Nanobody variants against a bacterial glutaredoxin

How does a protein hold on to a surface that is polar and greasy at once? Our target, a glutaredoxin from Bacillales, poses this problem where a strand runs into a short helical stretch. Backbone groups, charged side chains and hydrocarbon lie close together there, and a binder has to make up for the water it displaces from the polar parts. All the structures and binding outcomes that follow come from computation, and none has been measured.

Here is the target: MASEESKRLQSDHIEMILYGRPGCHLCDDVEEHIRRLAEEFPITYKVVDITLDMRLEEKYMFTIPVVEINGLEAFVSVDSVVTEEELRLYLQEKMGKCE

Here is the starting nanobody: EVQLVESGGGLVQPGGSLRLSCAASGFTFSYYAMSWVRQAPGKGLEWIGRIYGSGSTSYNPSLKSLVTISRDNSKNTLYLQMNSLRAEDTATYYCARVSASTPGGGDPDLDGLDYWGQGTTVTVSS

Residues are numbered sequentially along each chain, without an antibody numbering scheme. In the starting model, the binder's CDR3 loop runs beside the target strand, with A100, T102 and G104 making backbone hydrogen bonds to target D49, V47 and Y45, respectively. At the helical end, binder V98 rests on target L52, Y52 of CDR2 covers target T51 and L52, and Y31 of CDR1 leans on target R55. Every swap is made in the binder, and each round is compared with the baseline, meaning the best design so far.

We begin with S101→K, which is predicted to be damaging. The serine in CDR3 only grazes target K46, V47 and V48, and with lysine the binder can no longer be placed reliably. Repulsion from target K46 is a plausible cause. The starting design remains the baseline.

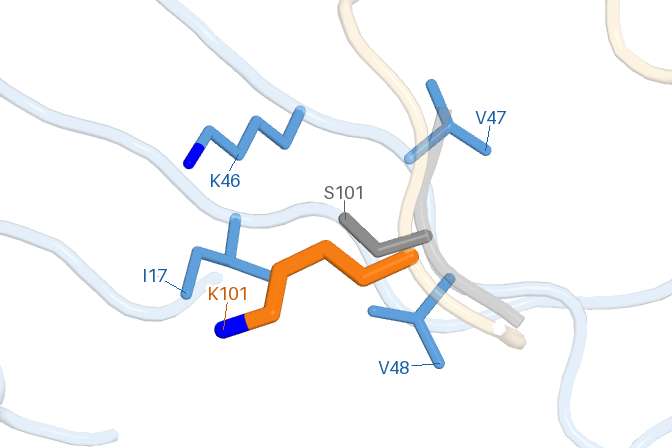
S101→K near target I17, K46, V47 and V48, with the old side chain in gray, the new one in orange and target residues in blue. Dashes in these pictures mark polar contacts in a single prediction; the description keeps to bonds found in a majority of the models.

Round two makes V98→N, and the modelled interaction gets much stronger. Both side chains sit against target L52, so the contacts do not explain the gain. Asparagine's amide might help set the shape of CDR3, but that is conjecture. N98 joins the baseline.

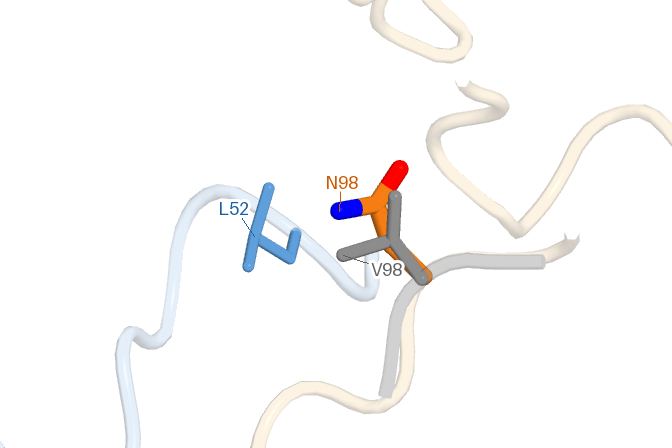
V98→N beside target L52.

Next comes G104→D, predicted to destabilize the complex severely. The glycine bonds to the backbone of target Y45, whereas the aspartate variant has no dependable binding position. Glycine can fit tight spaces and adopt backbone angles that other residues resist, and this part of CDR3 may need that freedom. We keep it.

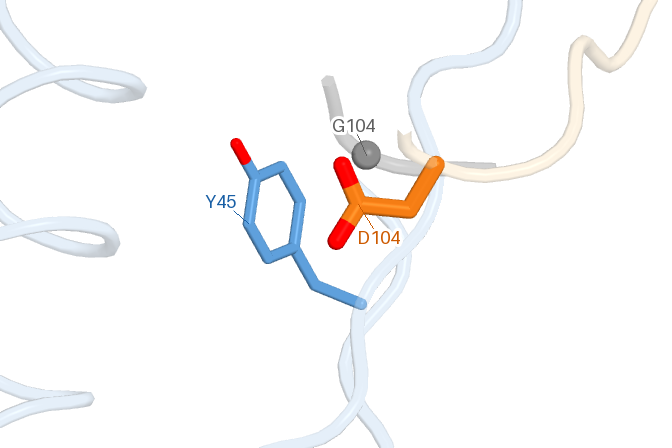
G104→D beside target Y45.

In round four, Y31→P is predicted to be highly damaging. In the current baseline, this CDR1 tyrosine lies against target R55 and also makes a backbone hydrogen bond to target M54. With proline, the binder's placement becomes uncertain. Proline removes the aromatic ring, lacks a backbone NH and constrains the loop, any of which could matter. Y31 stays.

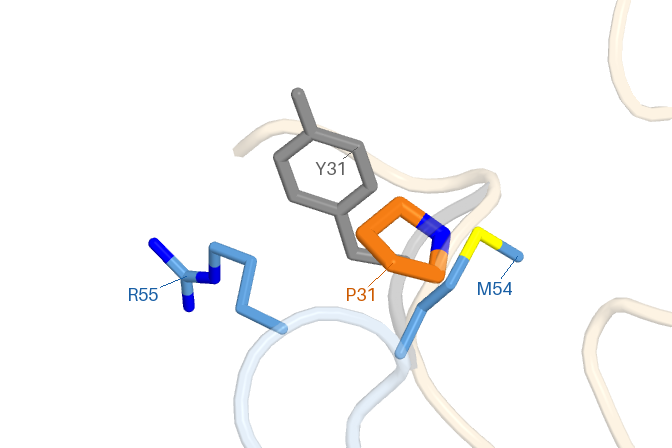
Y31→P near target M54 and R55, with the variant superimposed on the earlier design's pose.

Round five pairs G53→S + S101→I, and the combination is predicted to stabilize the complex. In CDR2, the new serine brushes target M54, where glycine had no lasting contact. In CDR3, isoleucine turns a glancing touch into real packing against target K46 and V48. A hydrocarbon side chain suits both valine and the long carbon stem of lysine, so I101 looks the likelier contributor, though this round cannot separate the two. Both swaps enter the baseline.

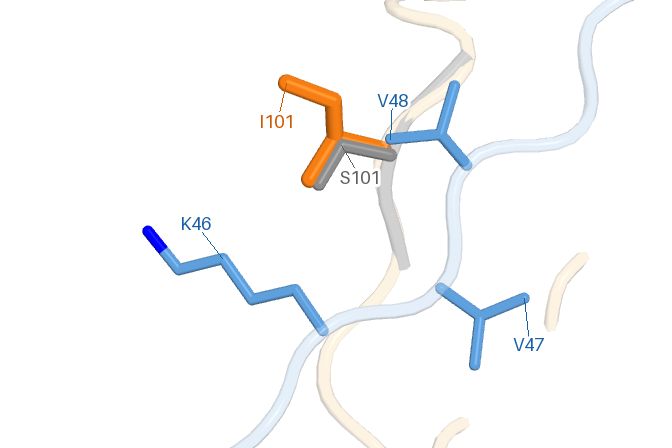
S101→I against target K46, V47 and V48.

With S53→R + I101→L in round six, the modelled interaction gets much weaker. The light touch on target M54 and the packing on target K46 and V48 give way to a complex with no trustworthy arrangement. Arginine may be too bulky for its place, leucine may fit less well, or both. Neither is kept.

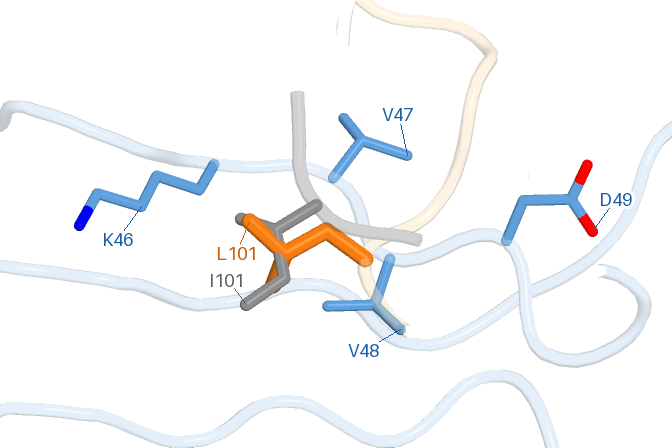
I101→L near target K46, V47, V48 and D49, with the variant superimposed on the earlier design's pose.

Round seven, I101→F + G105→M, is predicted to be very damaging. Phenylalanine keeps target V48 and reaches target I17, but gives up the packing on K46. Further along CDR3, glycine had skimmed target E31 and Y45, while methionine finds no steady partner. Adding hydrophobic bulk is apparently not enough, though we cannot say which swap costs more. The baseline stands.

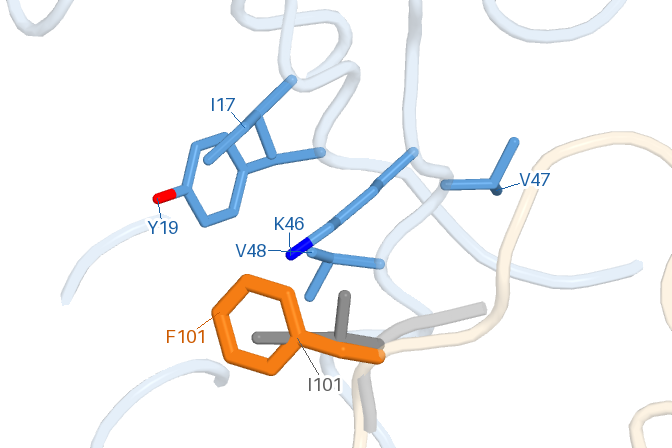
I101→F among target I17, Y19, K46, V47 and V48.

In round eight, T102→R + G106→Y is predicted to destabilize the complex. Arginine preserves the backbone bond to target V47 and adds packing on that residue, while binder position 106 makes no sustained contact as either glycine or tyrosine. The contacts offer no reason for the decline; the new charge or a less flexible loop might be responsible. We drop both swaps.

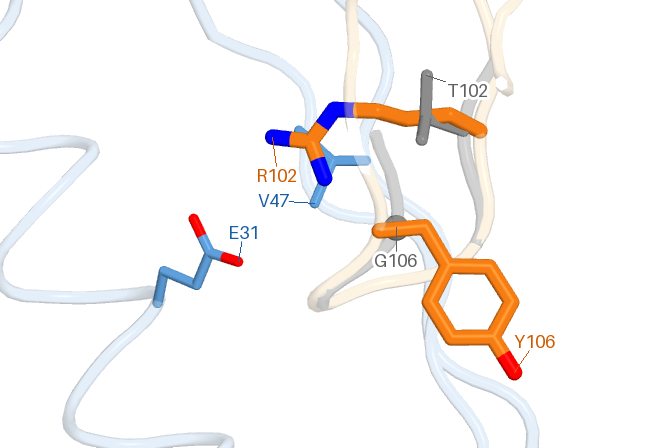
T102→R + G106→Y with target E31 and V47.

Round nine takes I101→L alone, and the modelled interaction gets weaker. Leucine meets the same target residues as isoleucine, K46 and V48. Because the two are isomers, shape is the likely difference: isoleucine branches next to the backbone, which tends to favor an extended strand. The loss is smaller than in round six, suggesting that S53→R added harm there. Isoleucine stays.

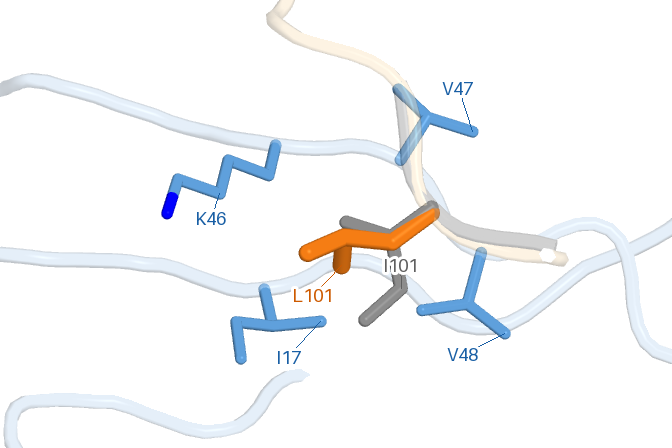
I101→L beside target I17, K46, V47 and V48.

Round ten brings Y32→K + T102→W, which is predicted to be advantageous. In CDR1, the tyrosine's hydrogen bond to target R55 is exchanged for a salt bridge between lysine and target D53. In CDR3, tryptophan retains the backbone bond to target V47 and lays its broad side chain against V47 and D49. The neighbouring binder residue, I101, now reaches target I17 as well. Charge pairing and greater surface coverage could each help, and both swaps are carried forward.

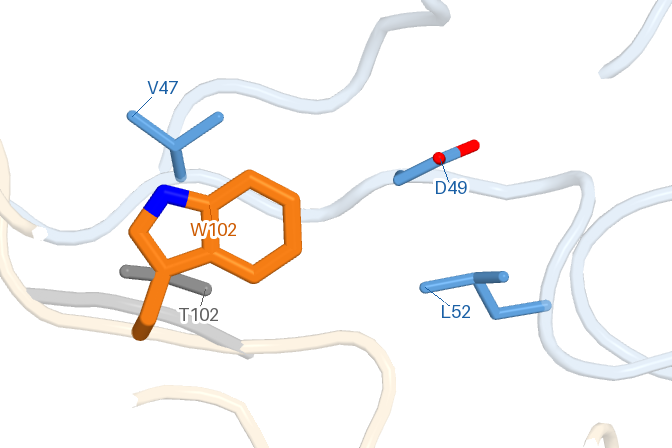
T102→W near target V47, D49 and L52.

For Y52→Q + G105→W in round eleven, the prediction is a strongly destabilized complex. The tyrosine covered target T51 and L52, which glutamine hardly reaches. Tryptophan loses the glycine's faint contact with target E31 and Y45 and settles on nothing in exchange. Lost ring packing and a crowded CDR3 are both reasonable suspects. The baseline is unchanged.

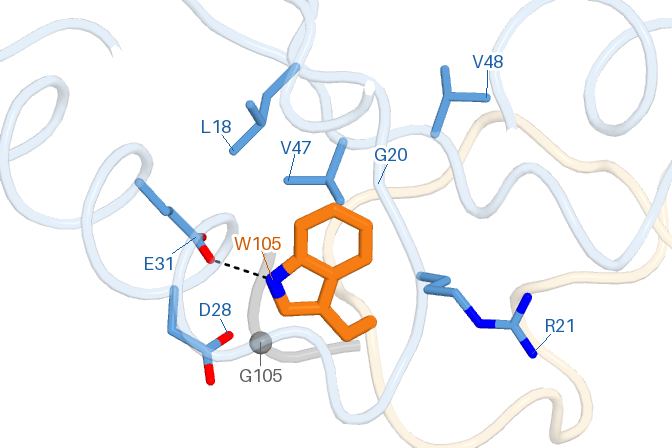
G105→W near target residues including R21, D28, E31 and V47, with the old binder superimposed on the new pose.

Round twelve combines Y52→L + G104→Q, and the modelled interaction gets far weaker. Leucine, although hydrophobic, only skims target T51 and L52. Glutamine loses the backbone bond to target Y45 and is left brushing E31, R35, Y45 and V47. Elsewhere, binder W102 picks up target P22 while binder I101 loses its packing on target I17 and V48, which suggests that the loop has shifted. Both swaps are discarded.

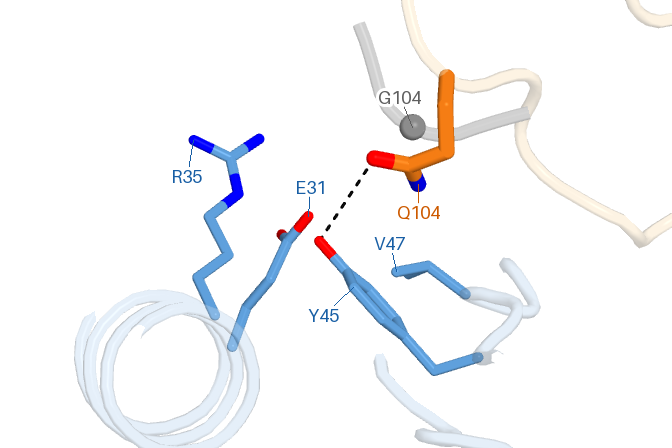
G104→Q near target E31, R35, Y45 and V47, with the old binder superimposed on the new pose.

The single swap W102→V, in round thirteen, is predicted to be damaging. Valine keeps the backbone bond to target V47 and still rests on V47 and D49. The losses appear nearby: binder I101 no longer packs against target I17 or V48, and binder G104 loses its bond to target Y45. Tryptophan therefore seems to help seat the surrounding loop, and it remains in the baseline.

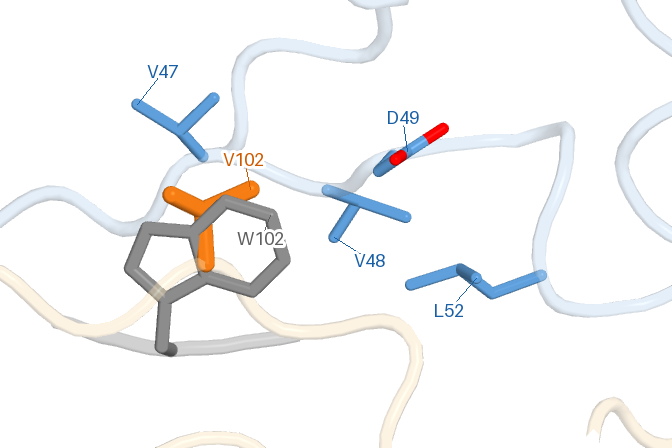
W102→V beside target V47, V48, D49 and L52.

Round fourteen introduces A100→R + I101→E, predicted to destabilize the complex greatly. Alanine supplied a backbone bond to target D49, and isoleucine nestled among target I17, K46 and V48. The variant cannot be positioned with any certainty. Glutamate might in principle pair with target K46, but burying charges beside a largely hydrocarbon patch is probably costly. We keep neither swap.

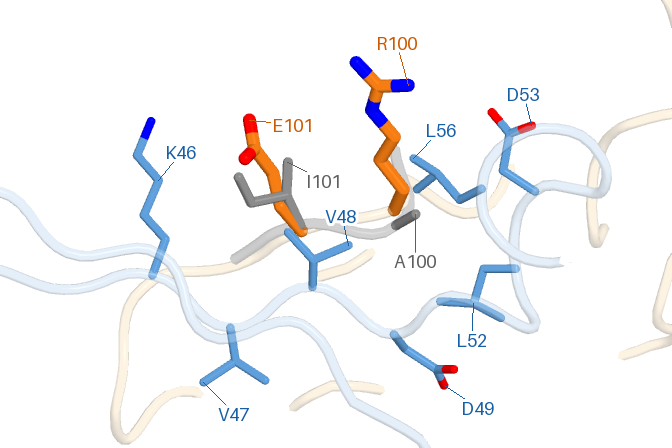
A100→R + I101→E with target residues including K46, V48, D49, D53 and L56.

In round fifteen, A100→Y + I101→K makes the modelled interaction much weaker. Tyrosine holds the backbone bond to target D49 and adds packing on V48, D53 and L56, while binder W102 gains target L52. Lysine still lies against target K46 and V48 but loses I17. As in round one, a positive charge beside target K46 may be the trouble, although the tyrosine could also strain the fit. Extra contacts need not mean a better design, and the baseline holds.

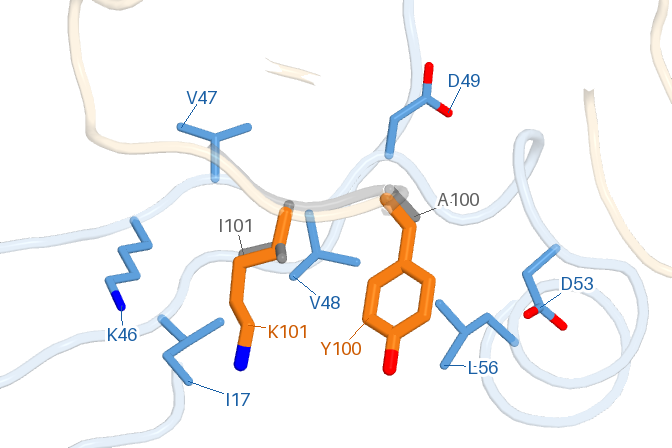
A100→Y + I101→K with target residues including I17, K46, V48, D53 and L56.

Round sixteen, A100→R + G105→A, is predicted to be severely damaging. Where the baseline bonds to target D49 and lightly touches target E31 and Y45, the variant yields no convincing bound structure. Every large replacement for binder A100 has accompanied a steep decline, which hints at limited room, but each came with a second swap. A100 and G105 both stay.

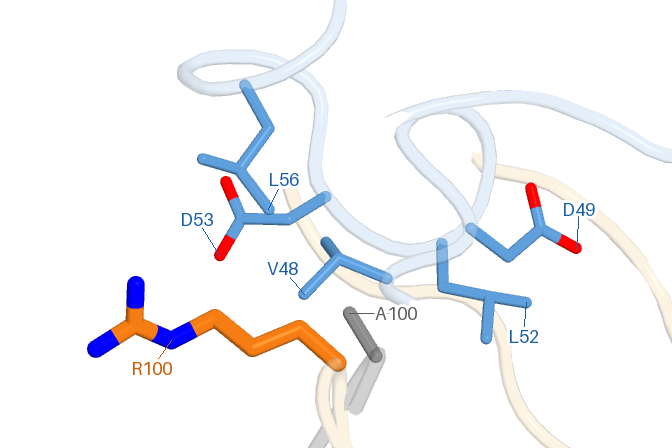
A100→R near target V48, D49, L52, D53 and L56.

With K32→Y + W102→D in round seventeen, the complex is predicted to be sharply destabilized. Tyrosine recovers its hydrogen bond to target R55 at the price of the salt bridge to D53. Aspartate keeps the backbone bond and packing at target V47 but no longer rests on D49, whose like charge may repel it. As with valine here, binder I101 loses target I17 and V48, and binder G104 loses its bond to target Y45. The pair is rejected.

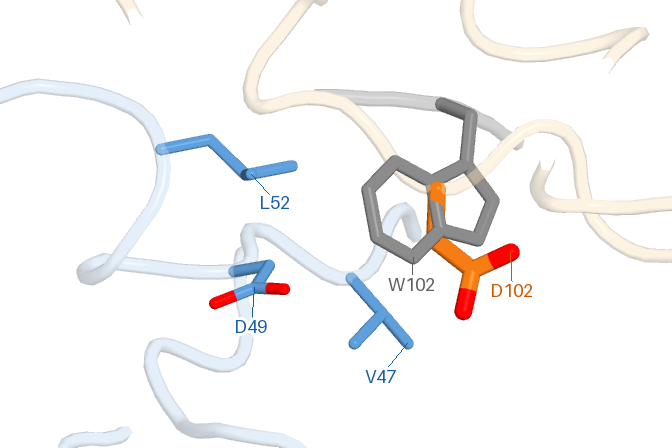
W102→D beside target V47, D49 and L52.

Round eighteen makes K32→S + Y52→F, and the modelled interaction gets weaker. Serine, short and uncharged, replaces the salt bridge with only marginal contact at target L52 and D53. Phenylalanine covers target T51 and L52 as tyrosine did. The missing charge pair is the visible loss, though the missing hydroxyl may also count. The baseline keeps K32 and Y52.

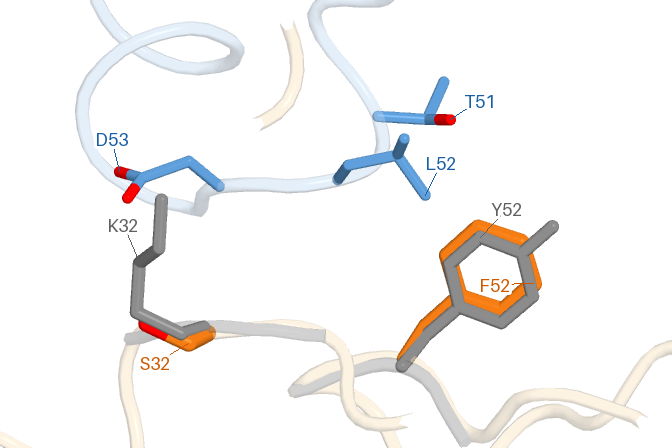
K32→S + Y52→F with target T51, L52 and D53.

In round nineteen, R50→G + Y52→F is predicted to be damaging. Phenylalanine again preserves the packing on target T51 and L52, while glycine gives up the arginine's slight touch on target L52. So small a change in contacts explains little. The arginine may support the shape of CDR2, or the tyrosine hydroxyl may matter in both phenylalanine variants. Neither swap is adopted.

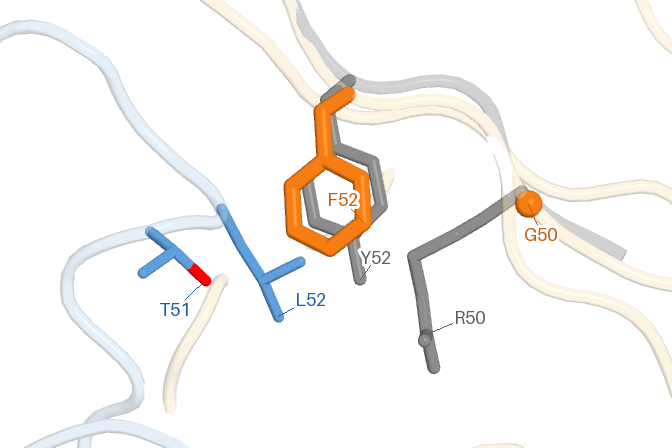
R50→G + Y52→F with target T51 and L52.

The best design overall is thus the one from round ten, carrying Y32→K + G53→S + V98→N + S101→I + T102→W. Its modelled interaction is much stronger than that of the starting nanobody, and its interface is predicted with confidence.

Here is its sequence: EVQLVESGGGLVQPGGSLRLSCAASGFTFSYKAMSWVRQAPGKGLEWIGRIYSSGSTSYNPSLKSLVTISRDNSKNTLYLQMNSLRAEDTATYYCARNSAIWPGGGDPDLDGLDYWGQGTTVTVSS

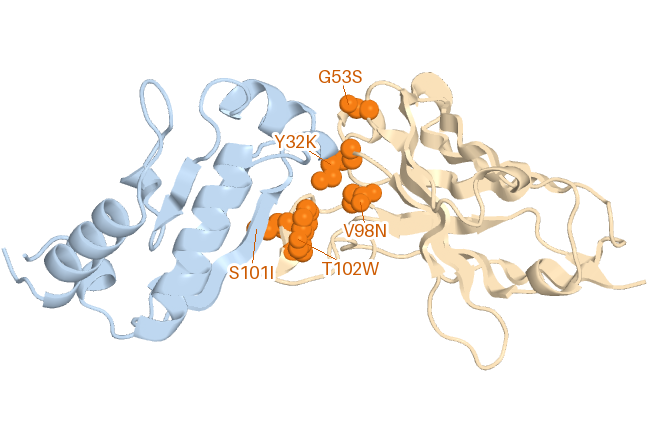
The whole final complex, with the target in pale blue, the binder in pale orange and the side chains that differ from the start as orange spheres.

So what does this target want from a binder? Along the strand, the predictions favor a CDR3 that pairs backbone to backbone, through binder positions 100, 102 and 104, with target D49, V47 and Y45. They favor isoleucine at binder position 101, fitted against target I17, K46 and V48, where even leucine does less well. At 102 they favor tryptophan, whose large ring system covers target V47 and D49 and appears to keep its neighbours in place.

At the helical end, the favored design surrounds target L52 with binder A33, Y52 and N98, and A33 also bonds to its backbone. Asparagine is strongly preferred to valine at 98, for reasons the contacts do not reveal. An aromatic ring seems to suit binder position 52, and a positive charge at 32 complements target D53, although both were only varied alongside other swaps. Binder Y31 completes the site, bonding to the backbone of target M54 and resting against M54 and R55.

The predictions argue against proline at binder position 31, a charge at 101, a small side chain at 102 and the replacement of glycine at 104. Less certainly, because the evidence comes from paired swaps, they discourage arginine at 53 and added bulk at 100 or 105. Overall, they favor well-fitted hydrophobic side chains in the middle of the paired strand, with small residues on either side that let the two backbones meet.